# Mutating a minibinder against a DUF3039 domain protein

Target, an Actinomycetes DUF3039 domain-containing protein: MDPTTEHSAQHGIGRETTPVVVQGPDGDLAGEQATGPLHAVPAGLADLEAATSLCNHAVRVMGGEPFDGADPDACPVCVERVDQGRGSPR

Starting binder, 84 residues: QRIRNEYFLDVYIRKDKNRNSFYIYLPKSSSIKDVYRFIIRILRSRKDPDALKLADEMEKYIDKSEEELIYLIAEGIEVLLKNQ

Structure prediction before any mutation:
Amino acid sequence: MDPTTEHSAQHGIGRETTPVVVQGPDGDLAGEQATGPLHAVPAGLADLEAATSLCNHAVRVMGGEPFDGADPDACPVCVERVDQGRGSPR
Amino acid sequence: QRIRNEYFLDVYIRKDKNRNSFYIYLPKSSSIKDVYRFIIRILRSRKDPDALKLADEMEKYIDKSEEELIYLIAEGIEVLLKNQ
């Protein structure tokens, strides 16, 4: 077995969101506000895609950025899950 | 609650990985400068000195790059959400 098939070993990121509406005199601004820590998601997902994080939170993907477990805003459960590349020998 | 239809585009406004990132739903014909002007109008409709001050600042910067406008849009949205 000789391949280097592991060229996207990094995870992507996402955050949970909450809906927002701001009413104005000539109409409304509607959307979502990002909230909570950075979560890890599978690599290769598109920007703004809805996804499930490694710690099972529903998130919006923030495309183009890898998950960095050293980031102070990184979800600690996601850091642990990313680090479990080996699986326990149990 | 998520709003989806054929007449809107999801637009992502992010200041790096900051929690102040927003995804907004716009009519298809909108541009970043259109959003910027819309935010100014809403800020000026409030009786909040911080909102009025920011609107004046935003108007001074209206001819800057889209990257610079995005930062001020995000700040504007943050002010508007604080007072809901």
């Amino acid at each position: 077995m000789d391949p280097t098939t592991e060229h996207s070993a990094q995870h992507g990121i996402g955050r949970e969101t909450t809906p927002v509406v701001v009413q104005g005199p000539d109409g409304d601004l509607a959307g979502e506000q990002a909230t909570g820590p950075l979560h890890a998601v599978p690599a290769g997902l598109a920007d703004l895609e809805a996804a499930t994080s490694l710690c099972n939170h529903a998130v919006r993907v923030m495309g183009g950025e890898p998950f960095d477990g050293a980031d102070p805003d990184a979800c600690p459960v996601c850091v642990e899950r990313v680090d479990q590349g080996r699986g326990s020998p149990r | 609650q998520r709003i989806r239809n054929e007449y809107f585009l999801d637009v992502y406004i992010r200041k790096d990985k900051n929690r102040n990132s927003f995804y907004i739903y716009l009519p298809k014909s909108s541009s970043i400068k259109d959003v910027y002007r819309f935010i100014i109008r809403i800020l000026r409709s409030r009786k909040d000195p911080d909102a009025l001050k920011l609107a004046d600042e935003m108007e001074k910067y209206i001819d800057k790059s889209e990257e610079e406008l995005i930062y001020l849009i995000a700040e504007g949205i943050e002010v508007l959400l604080k007072n809901q």

The site centers on target strands Val20–Gln23 and Leu29–Ala34 and the loop between them, with Arg15, Leu48, Arg60 and several acidic residues also involved. The binder lays its second strand along target Ala30–Ala34 and its helices over the neighboring strand and loop.

Every structure and binding change here is a computed prediction, unconfirmed by measurement. Each design mutates the working design, the best binder so far, which stays in place unless a replacement is noted.

## Design 1: phenylalanine 8 to histidine, aspartate 10 to arginine, isoleucine 24 to phenylalanine

Binder Phe8 has no steady contact, Asp10 grazes target Leu48, and Ile24 rests on target Leu29. Predicted affinity after these mutations: improved. This becomes the working design.

Phe24 covers target Leu29, Ala30 and Gly31, while the other two positions gain nothing. A broad ring plausibly suits the flat surface these small residues offer, though its effect is not isolated.

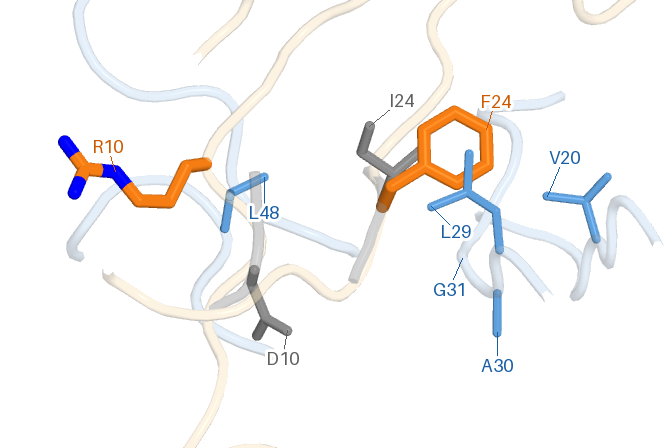
Isoleucine 24 to phenylalanine and aspartate 10 to arginine near target Leu29–Gly31 and Leu48, with old side chains gray, new ones orange and target residues blue. Here and below, any dashes link polar atoms that lie close in one sampled model; the text goes by what most predictions agree on, which may be fewer bonds.

## Design 2: arginine 4 to tryptophan, serine 21 to glycine, isoleucine 42 to glutamine

Binder Arg4 lies near the like-charged target Arg60, Ser21 pairs backbones with target Ala34, and Ile42 meets target Val22 and Gly24. The predicted consequence is that binding worsens sharply.

No reliable placement emerges. Glycine may loosen the strand pairing, and glutamine is polar for a nonpolar patch.

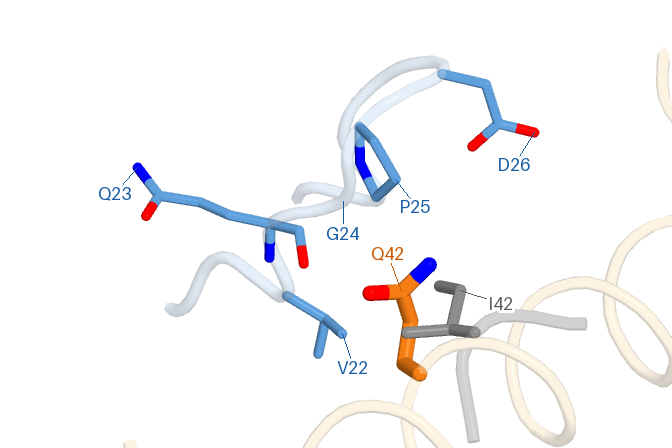
Isoleucine 42 to glutamine beside target Val22–Asp26.

## Design 3: tyrosine 12 to asparagine, arginine 14 to serine, lysine 47 to glycine

Only binder Tyr12 holds steady contacts, hydrogen-bonding to target Asp47 and touching Leu48. This variant is expected to lose much affinity.

The binder shifts, and none of the new residues engages the target. Losing the tyrosine's contacts may contribute, but so may the other mutations.

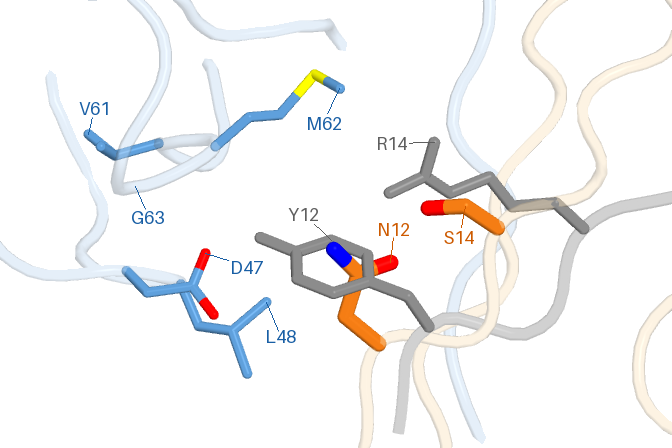
Tyrosine 12 to asparagine and arginine 14 to serine near target Asp47, Leu48 and Met62.

## Design 4: tyrosine 12 to histidine, phenylalanine 22 to proline

Binder Tyr12 contacts target Asp47 and Leu48, and Phe22 lies against target Gln33. Set against the working design, this variant is modelled as much the weaker binder.

The binder docks differently, with His12 disengaged and Pro22 brushing target Leu29 and Ala30. Proline lacks a backbone NH and probably distorts the pairing strand.

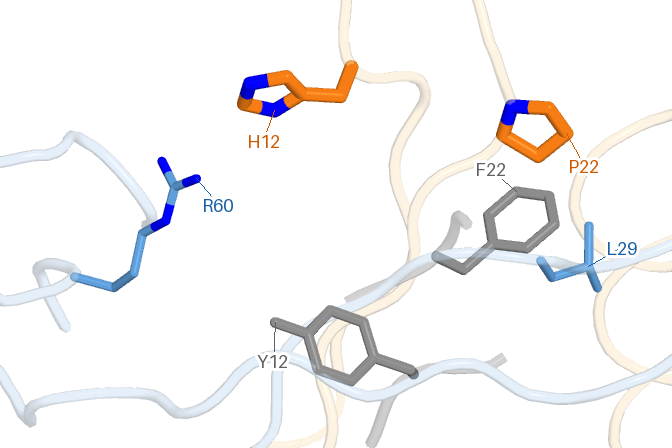
Tyrosine 12 to histidine and phenylalanine 22 to proline near target Leu29 and Arg60, with the old binder laid onto the new pose.

## Design 5: leucine 9 to isoleucine, isoleucine 42 to asparagine, arginine 46 to lysine

Binder Leu9 touches target Leu48, Ile42 covers target Val22 and Gly24, and Arg46 hydrogen-bonds to the target Gln23 backbone. Flagging these mutations as probably looser in the prediction.

Ile9 and Lys46 lose contact. Asn42 takes up a bond to that backbone and touches target Pro25, but both it and binder Leu81 leave target Val22. The lost hydrophobic packing may outweigh the new bond.

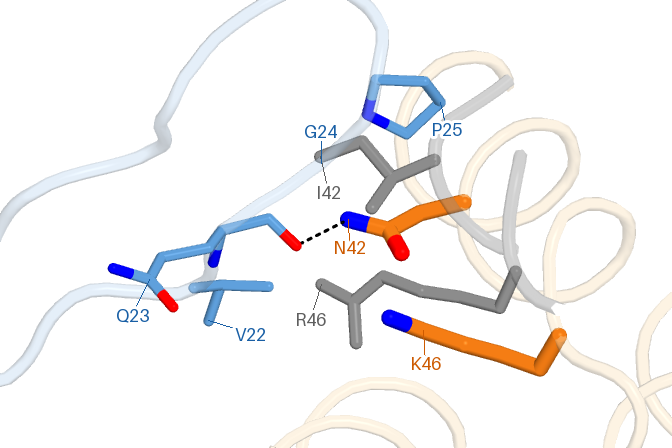
Isoleucine 42 to asparagine and arginine 46 to lysine beside target Val22–Pro25.

## Design 6: asparagine 18 to arginine, tyrosine 23 to alanine, isoleucine 39 to valine

Binder Asn18 and Ile39 skim target Arg15 and Leu29, respectively. Tyr23 pairs backbones with target Glu32 and touches Thr17, Ala34 and Leu48. Computed affinity after these mutations: improved. All three enter the working design.

Arg18 forms salt bridges with target Glu65 and Asp71, touches Leu38 and makes a backbone hydrogen bond to Arg15. Ala23 keeps the strand pairing, and Val39 changes little. A long cation reaching an acidic patch is the likeliest, though unisolated, explanation.

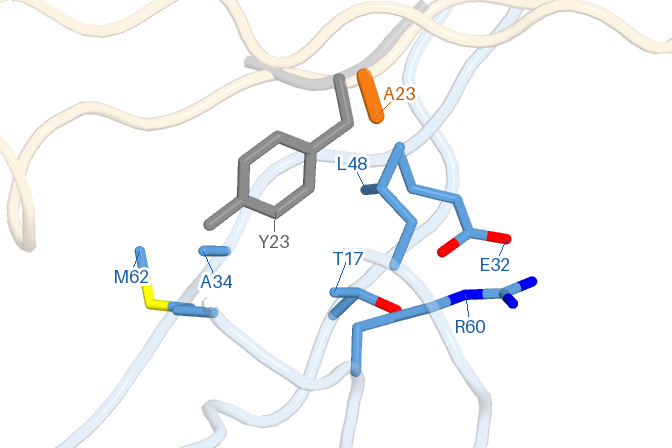
Tyrosine 23 to alanine near target Thr17, Glu32, Ala34 and Leu48.

## Design 7: glutamate 6 to leucine, arginine 19 to histidine, lysine 33 to leucine

Binder Arg19 forms a salt bridge with target Asp71, while Glu6 and Lys33 have no steady partners. In the prediction, binding holds about level.

His19 trades the bridge for a backbone hydrogen bond to target Arg15, which may compensate. Neither leucine engages, and binder Arg14 loses a bridge to target Asp47.

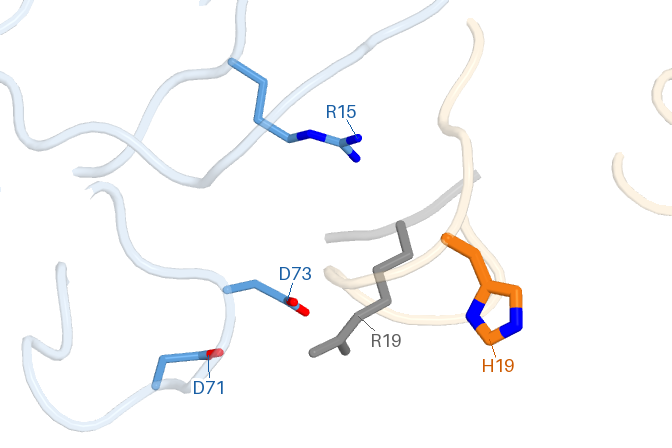
Arginine 19 to histidine near target Arg15, Asp71 and Asp73.

## Design 8: glutamate 6 to leucine, glutamate 68 to tyrosine

Neither binder glutamate steadily touches the target. The variant is predicted to lose affinity.

The replacements make no contacts either. Binder Arg14 loses its bridge to target Asp47, but that was tolerated in design 7, so the contacts leave this result unexplained.

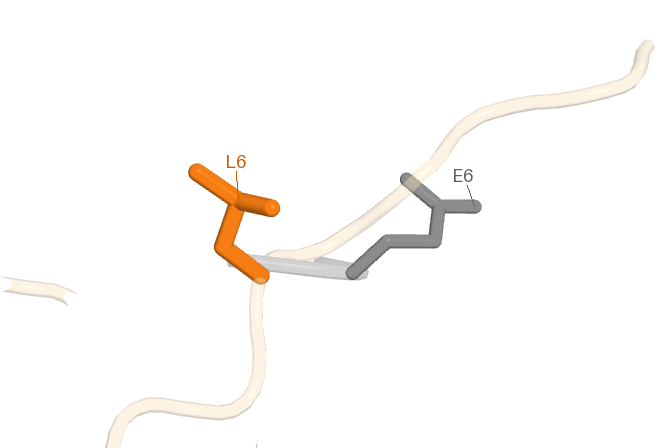
Glutamate 6 to leucine, with no target residue close enough to draw.

## Design 9: arginine 19 to lysine, leucine 80 to tryptophan, glutamine 84 to valine

Binder Arg19 bridges to target Asp71, Leu80 sits on target Val22, and Gln84 hydrogen-bonds to the backbone of target Val21 and Gln23. This variant is computed to be by far the weaker binder.

It finds no dependable docking position. Valine's side chain cannot hydrogen-bond, and tryptophan may crowd target Val22.

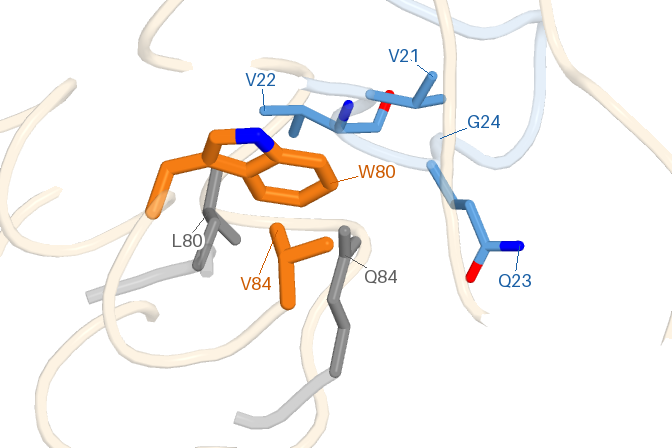
Glutamine 84 to valine and leucine 80 to tryptophan beside target Val21–Gly24, laid onto the earlier pose.

## Design 10: arginine 19 to glutamate, tyrosine 25 to glutamate, serine 45 to tyrosine

Binder Arg19 pairs with target Asp71, and Ser45 touches target Pro25. Tyr25 covers target Ala30 and Gly31 and hydrogen-bonds to Glu32. Flagging this set as much looser in the model.

Glu19 only grazes target Arg15, Glu25 keeps just its backbone bond to target Ala30, and Tyr45 still meets target Pro25. Both glutamates replace partners of acidic residues, so repulsion plausibly compounds the lost contacts.

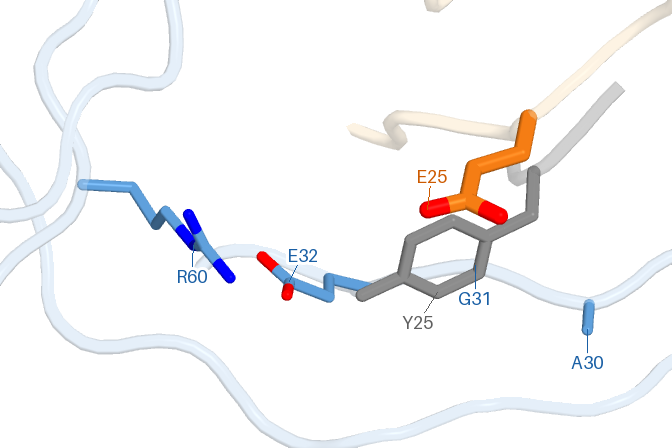
Tyrosine 25 to glutamate near target Ala30–Glu32 and Arg60.

## Design 11: arginine 10 to leucine, tyrosine 25 to leucine

Binder Arg10 sits near the like-charged target Arg60, and Tyr25 spans target Ala30–Glu32. Predicted affinity after these mutations: reduced.

Leu10 gains contact with target Leu48, but Leu25 retains only the backbone bond. As with glutamate, the loss of tyrosine's flat ring and hydroxyl is a likely cost.

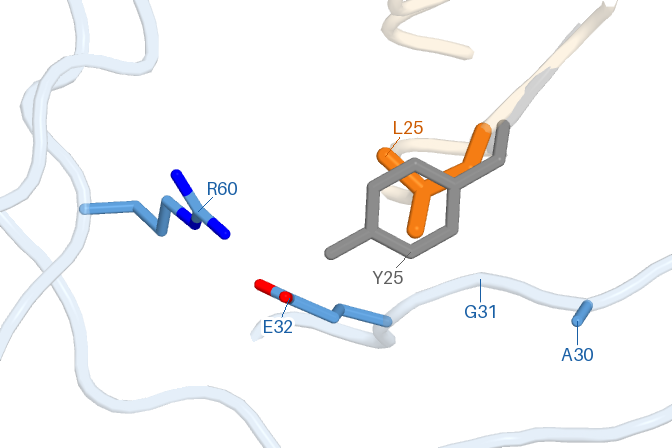
Tyrosine 25 to leucine near target Ala30–Glu32 and Arg60.

## Design 12: tyrosine 12 to asparagine, phenylalanine 38 to isoleucine

Binder Tyr12 now rests against target Leu48 and Met62, and Phe38 against target Gly27 and Leu29. The computed consequence is that binding improves, making this the working design.

Asn12 hydrogen-bonds to target Asp47, Ile38 only brushes target Leu29, and binder Arg41 gains contact with target Pro25. The smaller side chains may let the binder settle differently. Asn12 made no such bond in design 3, so its value seems to depend on context.

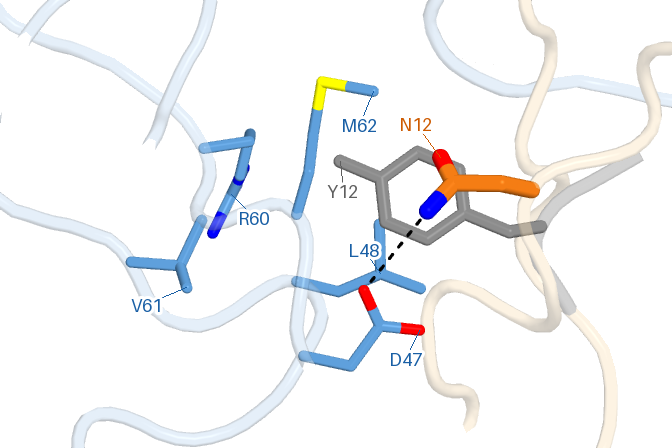
Tyrosine 12 to asparagine near target Asp47, Leu48 and Met62.

## Design 13: asparagine 12 to alanine, arginine 19 to alanine, arginine 41 to lysine

Binder Asn12 bonds to target Asp47, Arg19 now bridges to target Asp73, and Arg41 meets target Pro25 and Asp26. The variant is expected to lose a great deal of affinity.

Its placement is uncertain. The alanines remove two partners of target aspartates, which may be too much at once.

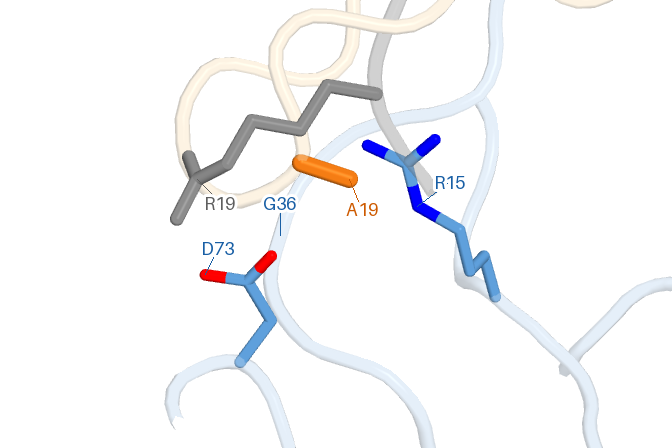
Arginine 19 to alanine near target Arg15 and Asp73, laid onto the earlier pose.

## Design 14: leucine 9 to isoleucine, phenylalanine 22 to tyrosine

Binder Leu9 nestles among target Glu32, Leu48 and Arg60, and Phe22 touches target Gln33. The resulting variant is predicted to be much the weaker binder.

Tyr22 keeps its contact, and binder Arg14 gains salt bridges, but Ile9 disengages, as in design 5. Branching next to the backbone may deny isoleucine the reach of leucine.

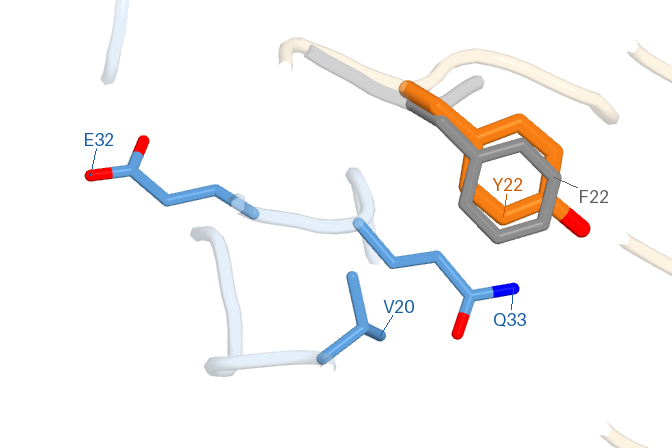
Phenylalanine 22 to tyrosine near target Val20, Glu32 and Gln33.

## Design 15: arginine 19 to histidine, serine 30 to threonine

Binder Arg19 bridges to target Asp73, while Ser30 has no steady contact. Flagging this pair as far looser in the prediction.

No convincing complex forms. Shorter, mostly neutral histidine probably cannot keep the bridge, although design 7 tolerated it.

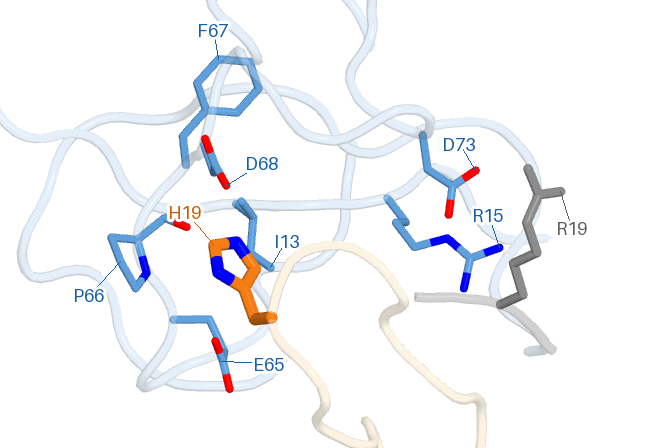
Arginine 19 to histidine near target Arg15, Glu65 and Asp73, laid onto the earlier pose.

## Design 16: arginine 19 to tyrosine, isoleucine 38 to histidine, isoleucine 42 to valine

Binder Arg19 pairs with target Asp73, Ile38 skims target Leu29, and Ile42 covers target Val22 and Gly24. Modelled affinity after these mutations: greatly reduced.

His38 meets target Leu29, but Tyr19 disengages and Val42 no longer reaches target Val22. The lost charge pair and thinner packing may both matter.

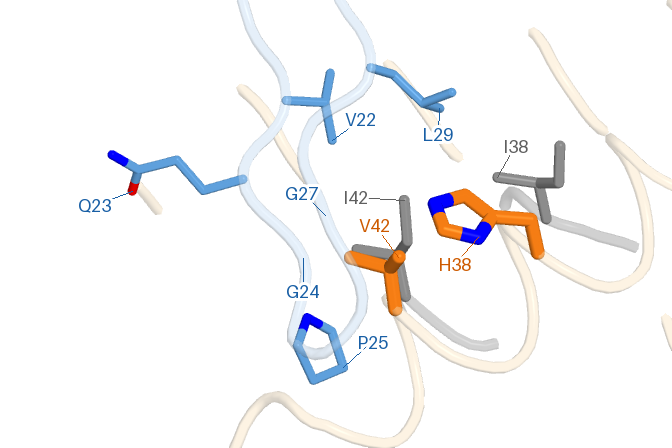
Isoleucine 42 to valine and isoleucine 38 to histidine near target Val22, Gly24 and Leu29.

## Design 17: phenylalanine 22 to leucine, leucine 26 to alanine, arginine 41 to alanine

Binder Phe22 touches target Gln33, Leu26 touches target Leu29, and Arg41 meets target Pro25 and bridges to Asp26. The predicted consequence is that binding worsens greatly.

The complex cannot be placed reliably, perhaps because three contacting side chains shrink together.

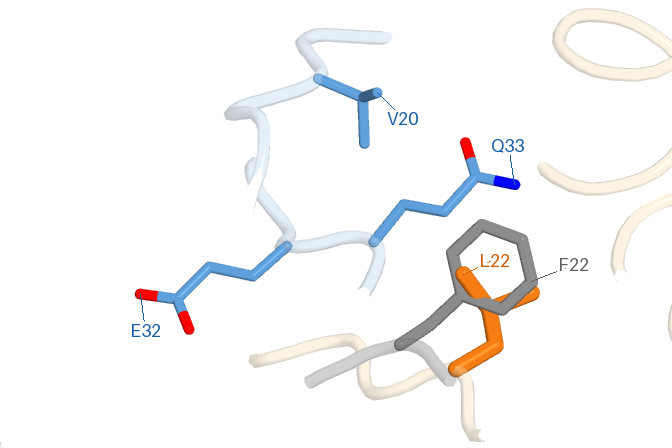
Phenylalanine 22 to leucine near target Val20, Glu32 and Gln33.

## Design 18: arginine 19 to histidine, lysine 33 to leucine

Binder Arg19 bridges to target Asp73, and Lys33 has no steady partner. This variant is computed to lose much affinity.

Neither new residue engages. Both appeared in design 7, but here His19 lacks the backbone bond to target Arg15 that may have compensated there.

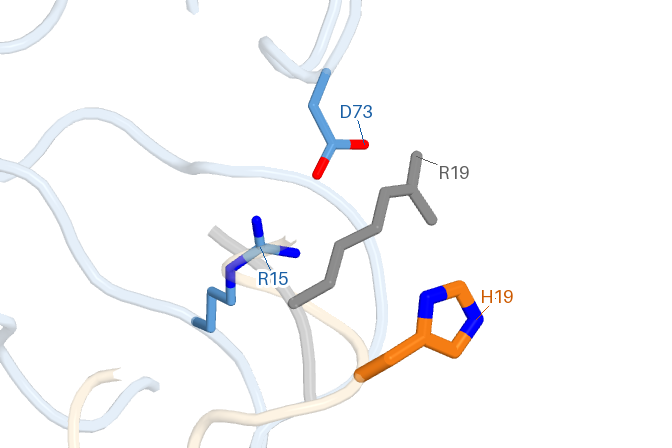
Arginine 19 to histidine near target Arg15 and Asp73.

## What this target wants from a binder

The best overall is design 12, which also carries the mutations of designs 1 and 6. It has a confidently modelled interface and is predicted to bind far better than the start.

Final binder: QRIRNEYHLRVNIRKDKRRNSFAFYLPKSSSIKDVYRIVIRILRSRKDPDALKLADEMEKYIDKSEEELIYLIAEGIEVLLKNQ

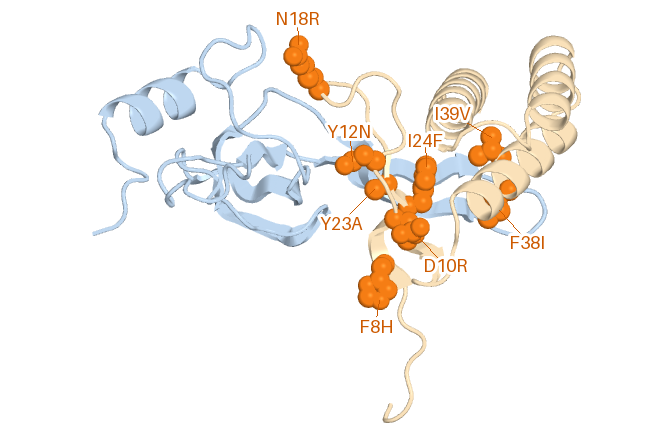
The final complex, target pale blue and binder pale orange, with side chains that differ from the start as orange spheres.

The predictions favor a binder strand whose positions 21, 23 and 25 pair backbones with target Ala34, Glu32 and Ala30. Alanine suffices at 23, while phenylalanines at 22 and 24 and tyrosine at 25 lay rings along the target strand. Binder Leu9 covers target Leu48, Leu26 covers target Leu29, and Ile42, Ile77, Leu80 and Leu81 surround target Val22.

Around this core, they favor arginines at binder positions 18, 19 and 41, facing target Asp71, Asp73 and Asp26. Hydrogen bonds run from binder Asn12 to target Asp47, and from binder Arg46 and Gln84 to the target backbone.

They disfavor proline or glycine in the pairing strand, isoleucine at 9, smaller or polar residues at 42, and replacing Tyr25 or, in the final design, Arg19. Because every mutation came with others, these preferences remain inferences.